The target is the hydrogenase expression/formation protein HypC from Bacillota: MCVALPGTVIEVRDKDATVDFNGNTVNARTGLVDVQKGDRVLVHAGCIMQKVSESEAEEIERLFKELEAI

The starting binder is a nanobody (VHH) of 119 residues: EVQLVESGGGLVQPGRSLTLSCAASGFTFEVYGEGWYRQAPGKQRELVAAIDSRGTKYADSVKGRFTISRDNAKNSIYLQMNSLRPEDTALYYCARIERLSGFLYRFVWGQGTQVTVSS

Predicted starting complex, target first:
């Protein structure tokens, strides 16, 4: 099973959004899902693929940080 | 698409040993770190052991009993579990972090292998 590390939507435009990953940003296309500022999202191949809940995003981040912190 | 497959779980008596294996197949990106998690019924998934180019890390509850290792030629990691206790009973997951590009990472894990330690 596989999940991208979640980002946070910080600006929404007509066809794309700015997504933040711990202070680093990417532009991602929005056409697959409706998003708003503050949404936690998964990005793949330049597209926002889905929204995740804050609790789901926090769990993914916790597991990621535990494995990363060697 | 990457796939992680765990094996080696089973039912064993306290004090015995098991070796878990994790094989990766399919397309992979740069491996940033690998490890083993476990989840007991009613508990959160917890890190057991991790390995990367800098070294290894263990949960306090398994230090001295468990050893993680990696075989780069087989693209596999292992968990040697010695002196098993009933509280080690859990579903054990192999996991890795892959760097897709720049600041984009993914967390990958398998289906898990059950380890049951009881008399």
């Amino acid at each position: 099973m596989c999940v991208a590390l979640p980002g946070t939507v910080i600006e929404v435009r007509d066809k794309d959004a700015t997504v933040d990953f711990n202070g680093n940003t990417v532009n991602a296309r929005t056409g697959l899902v409706d998003v708003q500022k503050g949404d936690r999202v998964l990005v793949h191949a330049g597209c926002i693929m889905q929204k995740v809940s804050e609790s789901e995003a926090e769990e993914i981040e916790r597991l990621f940080k535990e494995l990363e912190a060697i | 698409e990457v796939q992680l497959v765990e094996s080696g779980g089973g039912l064993v008596q306290p004090g015995r040993s098991l070796t878990l294996s994790c094989a990766a197949s399919g397309f992979t990106f740069e491996v940033y770190g690998e490890g083993w998690y476990r989840q007991a019924p009613g508990k959160q998934r917890e890190l057991v052991a991790a390995i990367d180019s800098r070294g290894t890390k263990y949960a306090d509850s398994v230090k001295g009993r468990f050893t993680i290792s990696r075989d780069n030629a087989k693209n596999s990691i292992y968990l040697q579990m010695n002196s098993l206790r009933p509280e080690d009973t859990a579903l054990y997951y192999c996991a890795r972090i892959e760097r897709l590009s720049g600041f984009l990472y993914r967390f990958v894990w398998g289906q898990g292998t059950q380890v049951t330690v009881s008399s």

The site has two main parts. The binder's CDR3 loop and the framework just after it run along the target's N-terminal strand, with binder Y105, F107 and W109 pairing backbone to backbone with target L5, V3 and M1. Nearby, binder F103 and L104 rest against target N24 and F21. The second part is the target's C-terminal helix and tail, from R62 to I70, which meet all three CDRs and several framework residues. Numbering is sequential along each chain and follows no antibody scheme.

All structures here, and every gain or loss in binding, come from computation and have not been checked by experiment. Each trial is made on the current lead, at first the starting design, and is judged against it.

Q: Trial 1 changes the binder's G to M at position 35, in CDR1. What happens?

A: The change is predicted to diminish binding sharply. G35 only grazes target L67, and with methionine there the binder can no longer be placed reliably on the target. Glycine has no side chain, so it may leave room that the helix needs.

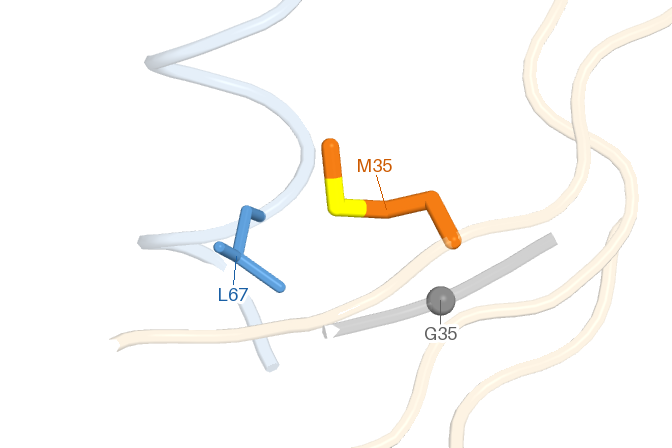
G to M at position 35 beside target L67, with the old side chain in gray, the new one in orange and target residues in blue. These views use one predicted model apiece and draw its polar contacts as dashes; some don't hold up in repeat predictions, and the text doesn't count them.

Q: Trial 2 combines R to F at position 54, Y to R at position 105 and F to Y at position 107. How does it fare?

A: It underperforms badly in silico. In the current lead, binder R54 hydrogen-bonds to the backbone of target E68 and I70, while binder Y105 and F107 both lie against target F64. The variant has no dependable modelled pose, so the contacts cannot show which change is responsible.

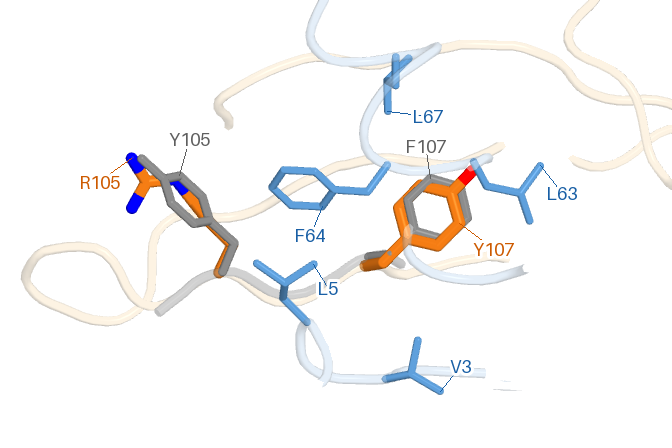
F to Y at position 107 and Y to R at position 105, with target V3, L5, L63, F64 and L67.

Q: What does E to W at position 34 do in trial 3?

A: Predicted affinity decreases greatly. This CDR1 glutamate makes only glancing contact with target L67, yet the tryptophan version yields no convincing complex. A residue can matter while hardly touching the target, perhaps by shaping its own part of the binder.

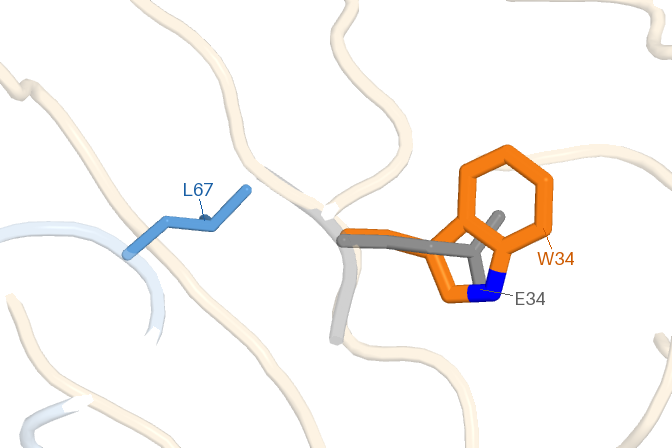
E to W at position 34, laid onto the earlier design's pose, near target L67.

Q: Trial 4 changes F to R at position 103, in CDR3. What is the effect?

A: It is predicted to diminish binding. The ring's packing against target N24 gives way to a hydrogen bond from the binder's backbone to that residue. Elsewhere, binder K57 and Y105 lose their bonds to target E66 and L5, and binder W109 leaves target C2. One new bond apparently cannot pay for this wider loosening.

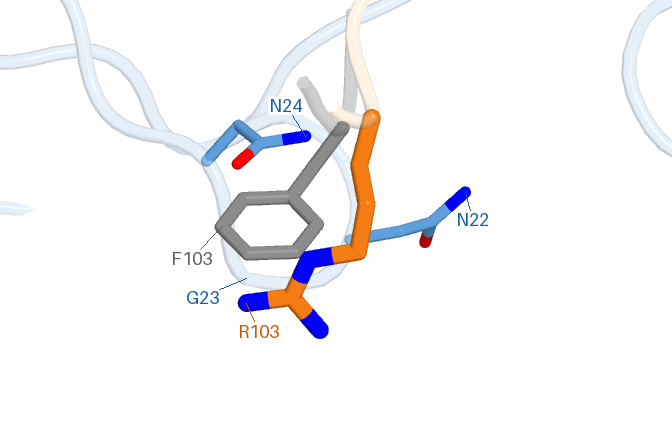
F to R at position 103, with the old binder laid onto the new pose, near target N22, G23 and N24.

Q: And F to L at position 107, in trial 5?

A: This variant outperforms in silico and becomes the current lead. Leucine keeps the backbone pairing with target V3 and the packing against target L63 and F64, although binder R54 loses its bond to target E68. The contacts do not explain the gain; a smaller hydrophobic side chain may simply fit more comfortably between strand and helix.

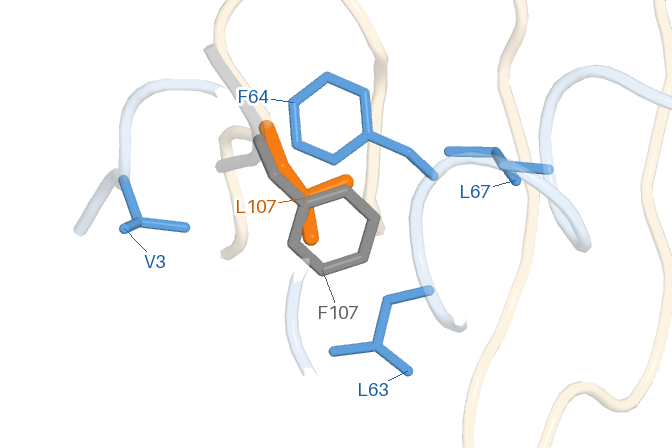
F to L at position 107, among target V3, L63, F64 and L67.

Q: Trial 6 brings G to Q at position 55, F to S at position 103 and L to V at position 104. Where does that leave binding?

A: Predicted affinity decreases. Binder Q55 gains packing against target I70 and S103 still meets target N24, but the shorter V104 gives up target F21 and only brushes V43. Binder K57 also loses its bond to target E66. Uncovering F21 is a plausible cost, though it is not tested alone.

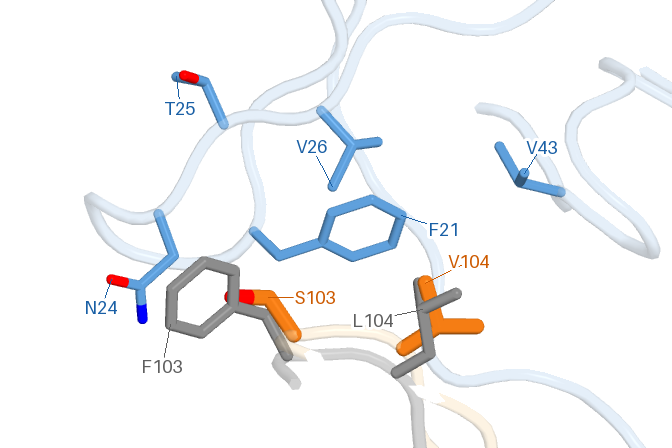
F to S at position 103 and L to V at position 104, with target F21, N24, V26 and V43.

Q: What comes of trial 7, with Y to H at position 32, Y to V at position 105 and L to M at position 107?

A: The combination underperforms in silico. Binder H32 does not keep the tyrosine's contact with target E68, and binder W109 slips off target C2. V105 and M107 preserve the earlier contacts, and the methionine even reaches target L67. Touching an extra residue does not ensure a better design.

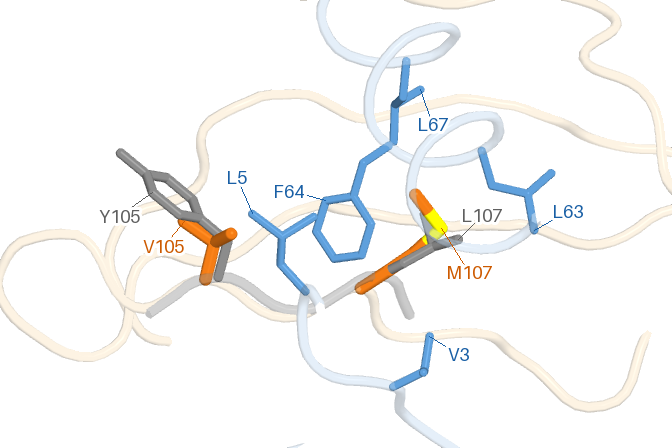
L to M at position 107 and Y to V at position 105, with target V3, L5, L63, F64 and L67.

Q: Trial 8 makes G to V at position 33, K to V at position 57 and Y to M at position 105. What follows?

A: Together they are predicted to diminish binding greatly. Binder V33 gains packing against target L67 and I70, but V57 cannot supply lysine's hydrogen bond to the backbone of target E66. M105 keeps its backbone bond to target L5 while losing the packing there. Either loss could matter, as could crowding at position 33.

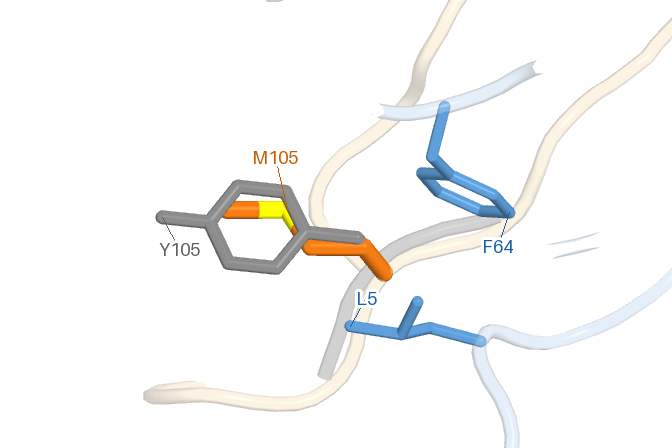
Y to M at position 105, beside target L5 and F64.

Q: How does I to F at position 97, in CDR3, perform in trial 9?

A: It underperforms by a wide margin in silico. Both side chains lie against target F64, L67 and E68, so the list of partners gives no explanation. A likely inference is that the rigid ring fits this face of the helix less well than the smaller, branched isoleucine.

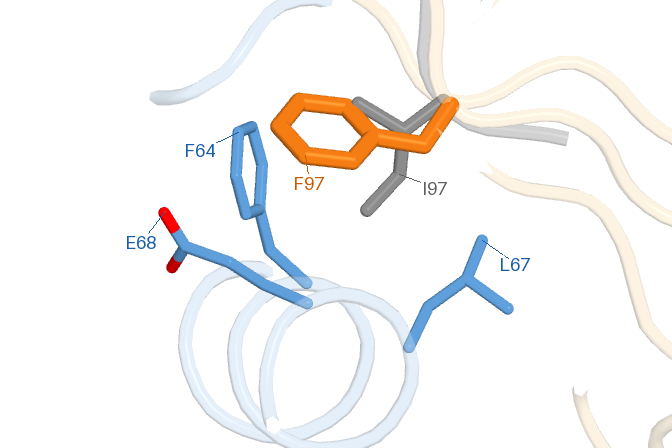
I to F at position 97, against target F64, L67 and E68.

Q: Trial 10 changes E to I at position 34. What is the result?

A: Predicted affinity decreases steeply. Where glutamate allowed a complex with light contact to target L67, isoleucine gives no trustworthy pose. Two differently shaped hydrophobic residues have now fared poorly here, which suggests that the glutamate's charge or polarity is useful.

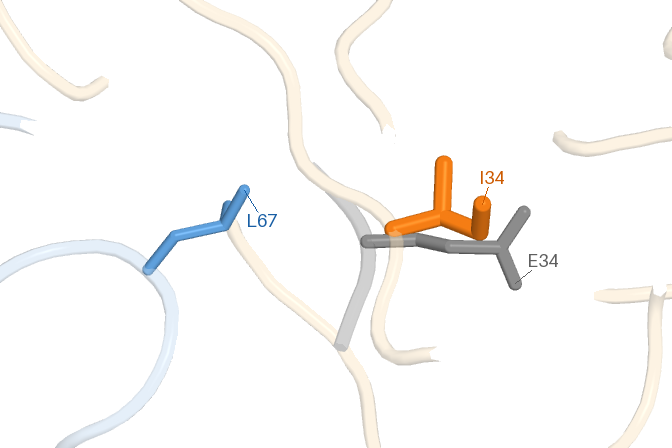
E to I at position 34, laid onto the earlier design's pose, near target L67.

Q: What about trial 11, with E to V at position 34, G to F at position 35 and A to I at position 50?

A: It is predicted to diminish binding severely. Binder A50 ordinarily sits against target I70, with positions 34 and 35 at the edge of target L67, but this variant finds no reliable placement. That agrees with the single changes at 34 and 35, and says little about position 50 itself.

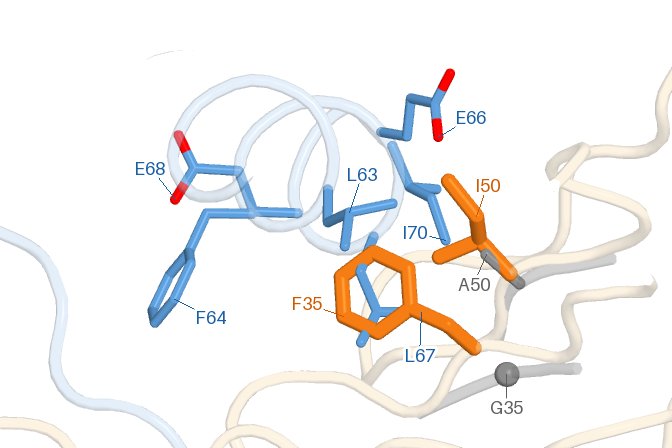
A to I at position 50 and G to F at position 35, laid onto the earlier design's pose, with target residues including L63, L67 and I70.

Q: Trial 12 joins I to P at position 51, A to K at position 95 and F to M at position 103. How does it compare?

A: It underperforms heavily in silico. Binder I51 and A95 only skim target I70 and L67, F103 rests on target N24, and the variant's pose is too uncertain to read. Proline might disturb the backbone near CDR2, or lysine might put a charge in hydrophobic surroundings, but neither idea is isolated.

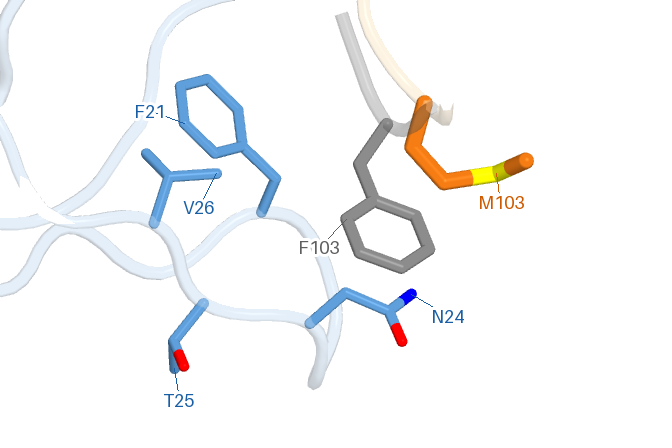
F to M at position 103, laid onto the earlier design's pose, with target F21, N24, T25 and V26.

Q: In trial 13 the change is F to P at position 103. What does it do?

A: It is predicted to boost binding greatly, and the current lead now carries P103 along with L107. Phenylalanine packed against target N24 alone, whereas proline nestles against F21, N24 and V26. Binder Q44 also gains a hydrogen bond to target E59. The compact, nonpolar ring seems to suit this patch, and its restricted backbone may steady CDR3.

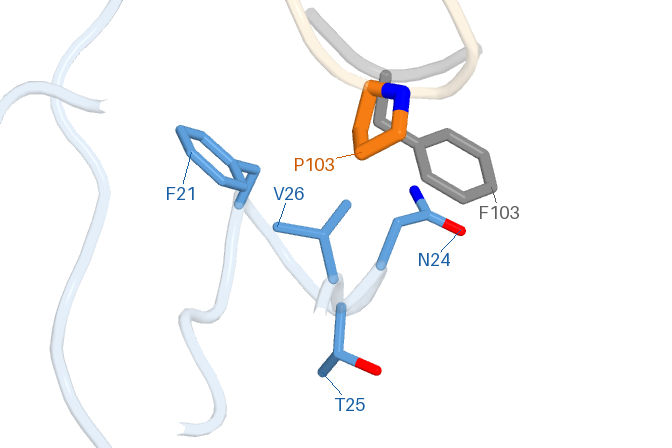
F to P at position 103, with target F21, N24, T25 and V26.

Q: Trial 14 changes Y to Q at position 105. What happens to binding?

A: Predicted affinity is essentially unchanged, so the current lead keeps its tyrosine. Glutamine makes the same backbone bond to target L5 and the same contacts with L5 and F64. An aromatic ring appears dispensable here, perhaps because the backbone does much of the work.

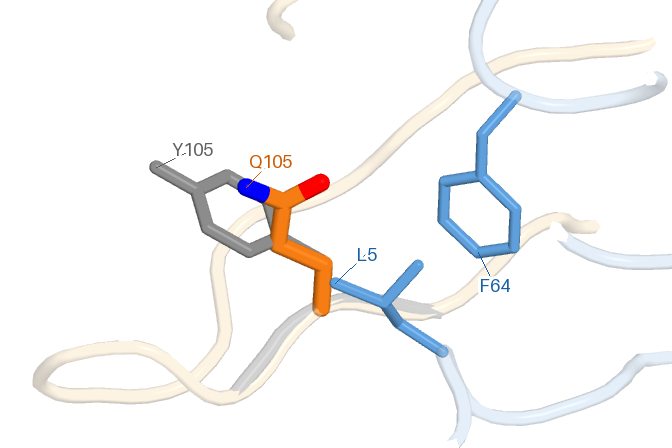
Y to Q at position 105, beside target L5 and F64.

Q: What is the outcome of trial 15, with G to L at position 35, G to R at position 55 and R to K at position 106?

A: Predicted affinity decreases sharply, and the binder adopts a different pose. Its L35 only grazes target L63 and L67, while R55 and K106 lose even the faint contacts of their predecessors. The result fits a need for space at position 35, although the other changes may contribute.

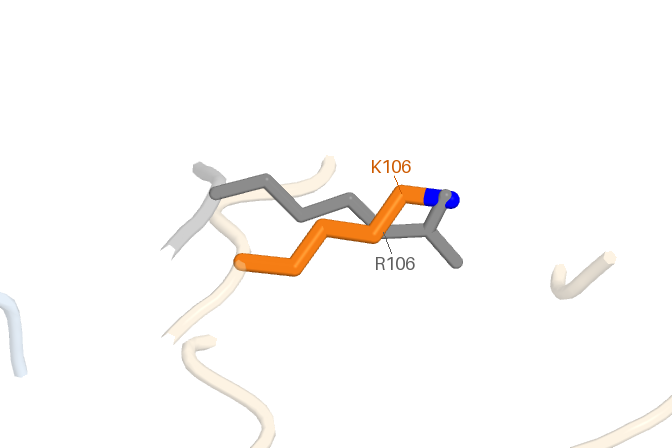
R to K at position 106, with the old binder laid onto the new pose and no target residue close enough to draw.

Q: Trial 16 has Y to S at position 32, I to F at position 97 and R to F at position 106. How does it turn out?

A: It underperforms in silico. Binder S32 loses target E68, F97 keeps isoleucine's partners, and F106 makes only light contacts along the target's strand and at F64. Binder V108 also loses its packing against target C2. F97 is a suspect, since it was unfavorable alone in trial 9.

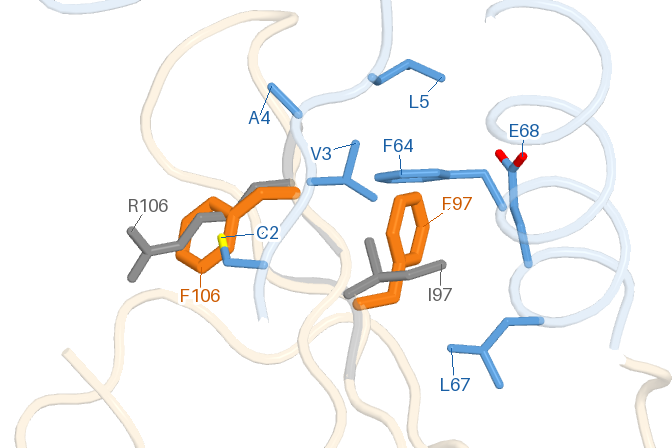
I to F at position 97 and R to F at position 106, with target C2 through L5, F64, L67 and E68.

Q: And trial 17, with D to A at position 52, R to G at position 54 and L to F at position 107?

A: These changes are predicted to diminish binding. Binder A52 still meets target I70, but G54 loses arginine's bond to that residue's backbone. F107 trades target F64 for L67, and the bond from binder Q44 to target E59 disappears. This agrees with the preference for leucine in trial 5, without clearing the CDR2 changes.

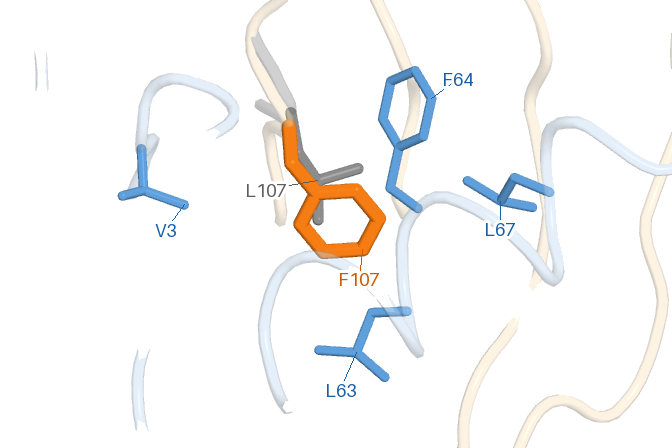
L to F at position 107, among target V3, L63, F64 and L67.

Q: Trial 18 combines G to S at position 33, D to N at position 52 and Y to Q at position 105. What do they do together?

A: Predicted affinity increases, and all three pass into the current lead. Binder S33 packs against target L67 and hydrogen-bonds to its backbone, N52 stays on target I70, and Q105 keeps target L5 but leaves F64. Binder R54 and K57 gain bonds to the backbone of target E68 and A69, and binder L107 gains packing against target V3.

Since Q105 was neutral alone, the benefit more likely involves position 33, position 52 or both. Serine offers a small hydrogen-bond donor, and asparagine removes a negative charge near the target's acidic end.

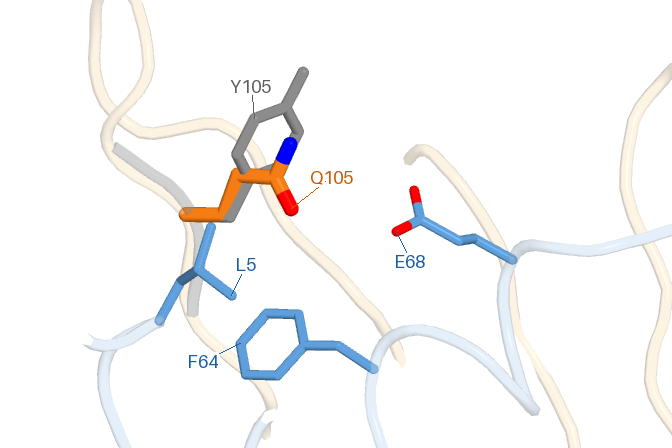
Y to Q at position 105, with target L5, F64 and E68.

Q: Trial 19 makes S to A at position 33, K to P at position 57 and P to A at position 103. How does this variant do?

A: It underperforms greatly in silico. Binder A33 loses the bond to target L67, P57 loses those to target E66 and A69, and A103 no longer reaches target V26. Binder N52 finds new bonds to the backbone of target L67 and E68, but both N52 and A50 leave target I70, and binder R54 loses its bond to E68. With so many losses together, no single change can take the blame.

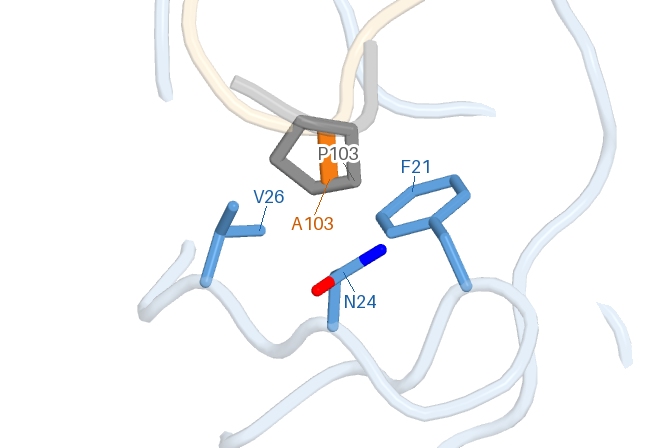
P to A at position 103, with target F21, N24 and V26.

The best design overall is that of trial 18, which carries S33, N52, P103, Q105 and L107 and far outperforms the start in silico, with a confidently modelled interface: EVQLVESGGGLVQPGRSLTLSCAASGFTFEVYSEGWYRQAPGKQRELVAAINSRGTKYADSVKGRFTISRDNAKNSIYLQMNSLRPEDTALYYCARIERLSGPLQRLVWGQGTQVTVSS

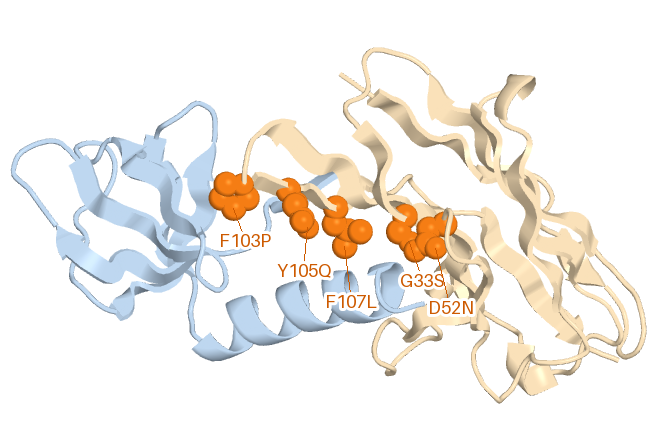
The whole final complex, with the target in pale blue, the binder in pale orange and side chains that differ from the start as orange spheres.

What, then, does this target want from a binder? The predictions favor backbone pairing from binder positions 105, 107 and 109 to the target's N-terminal strand, supported by hydrophobic side chains of modest size. The clearest preferences are proline at 103 against target F21, N24 and V26, leucine over phenylalanine at 107, and isoleucine over phenylalanine at 97. Position 105 accepts tyrosine or glutamine. Binder Y37, L47 and W109 also carry the modelled interface, though no trial varies them.

Around the end of the target's helix, the favored design offers hydrogen-bond donors to the backbone through binder S33, R54 and K57, with neutral N52 alongside; that evidence comes from combined changes only. The predictions argue against bulk at position 35, hydrophobic replacements for E34 and arginine at 103. Across this site they reward side chains that fit the available space more than side chains that merely add size.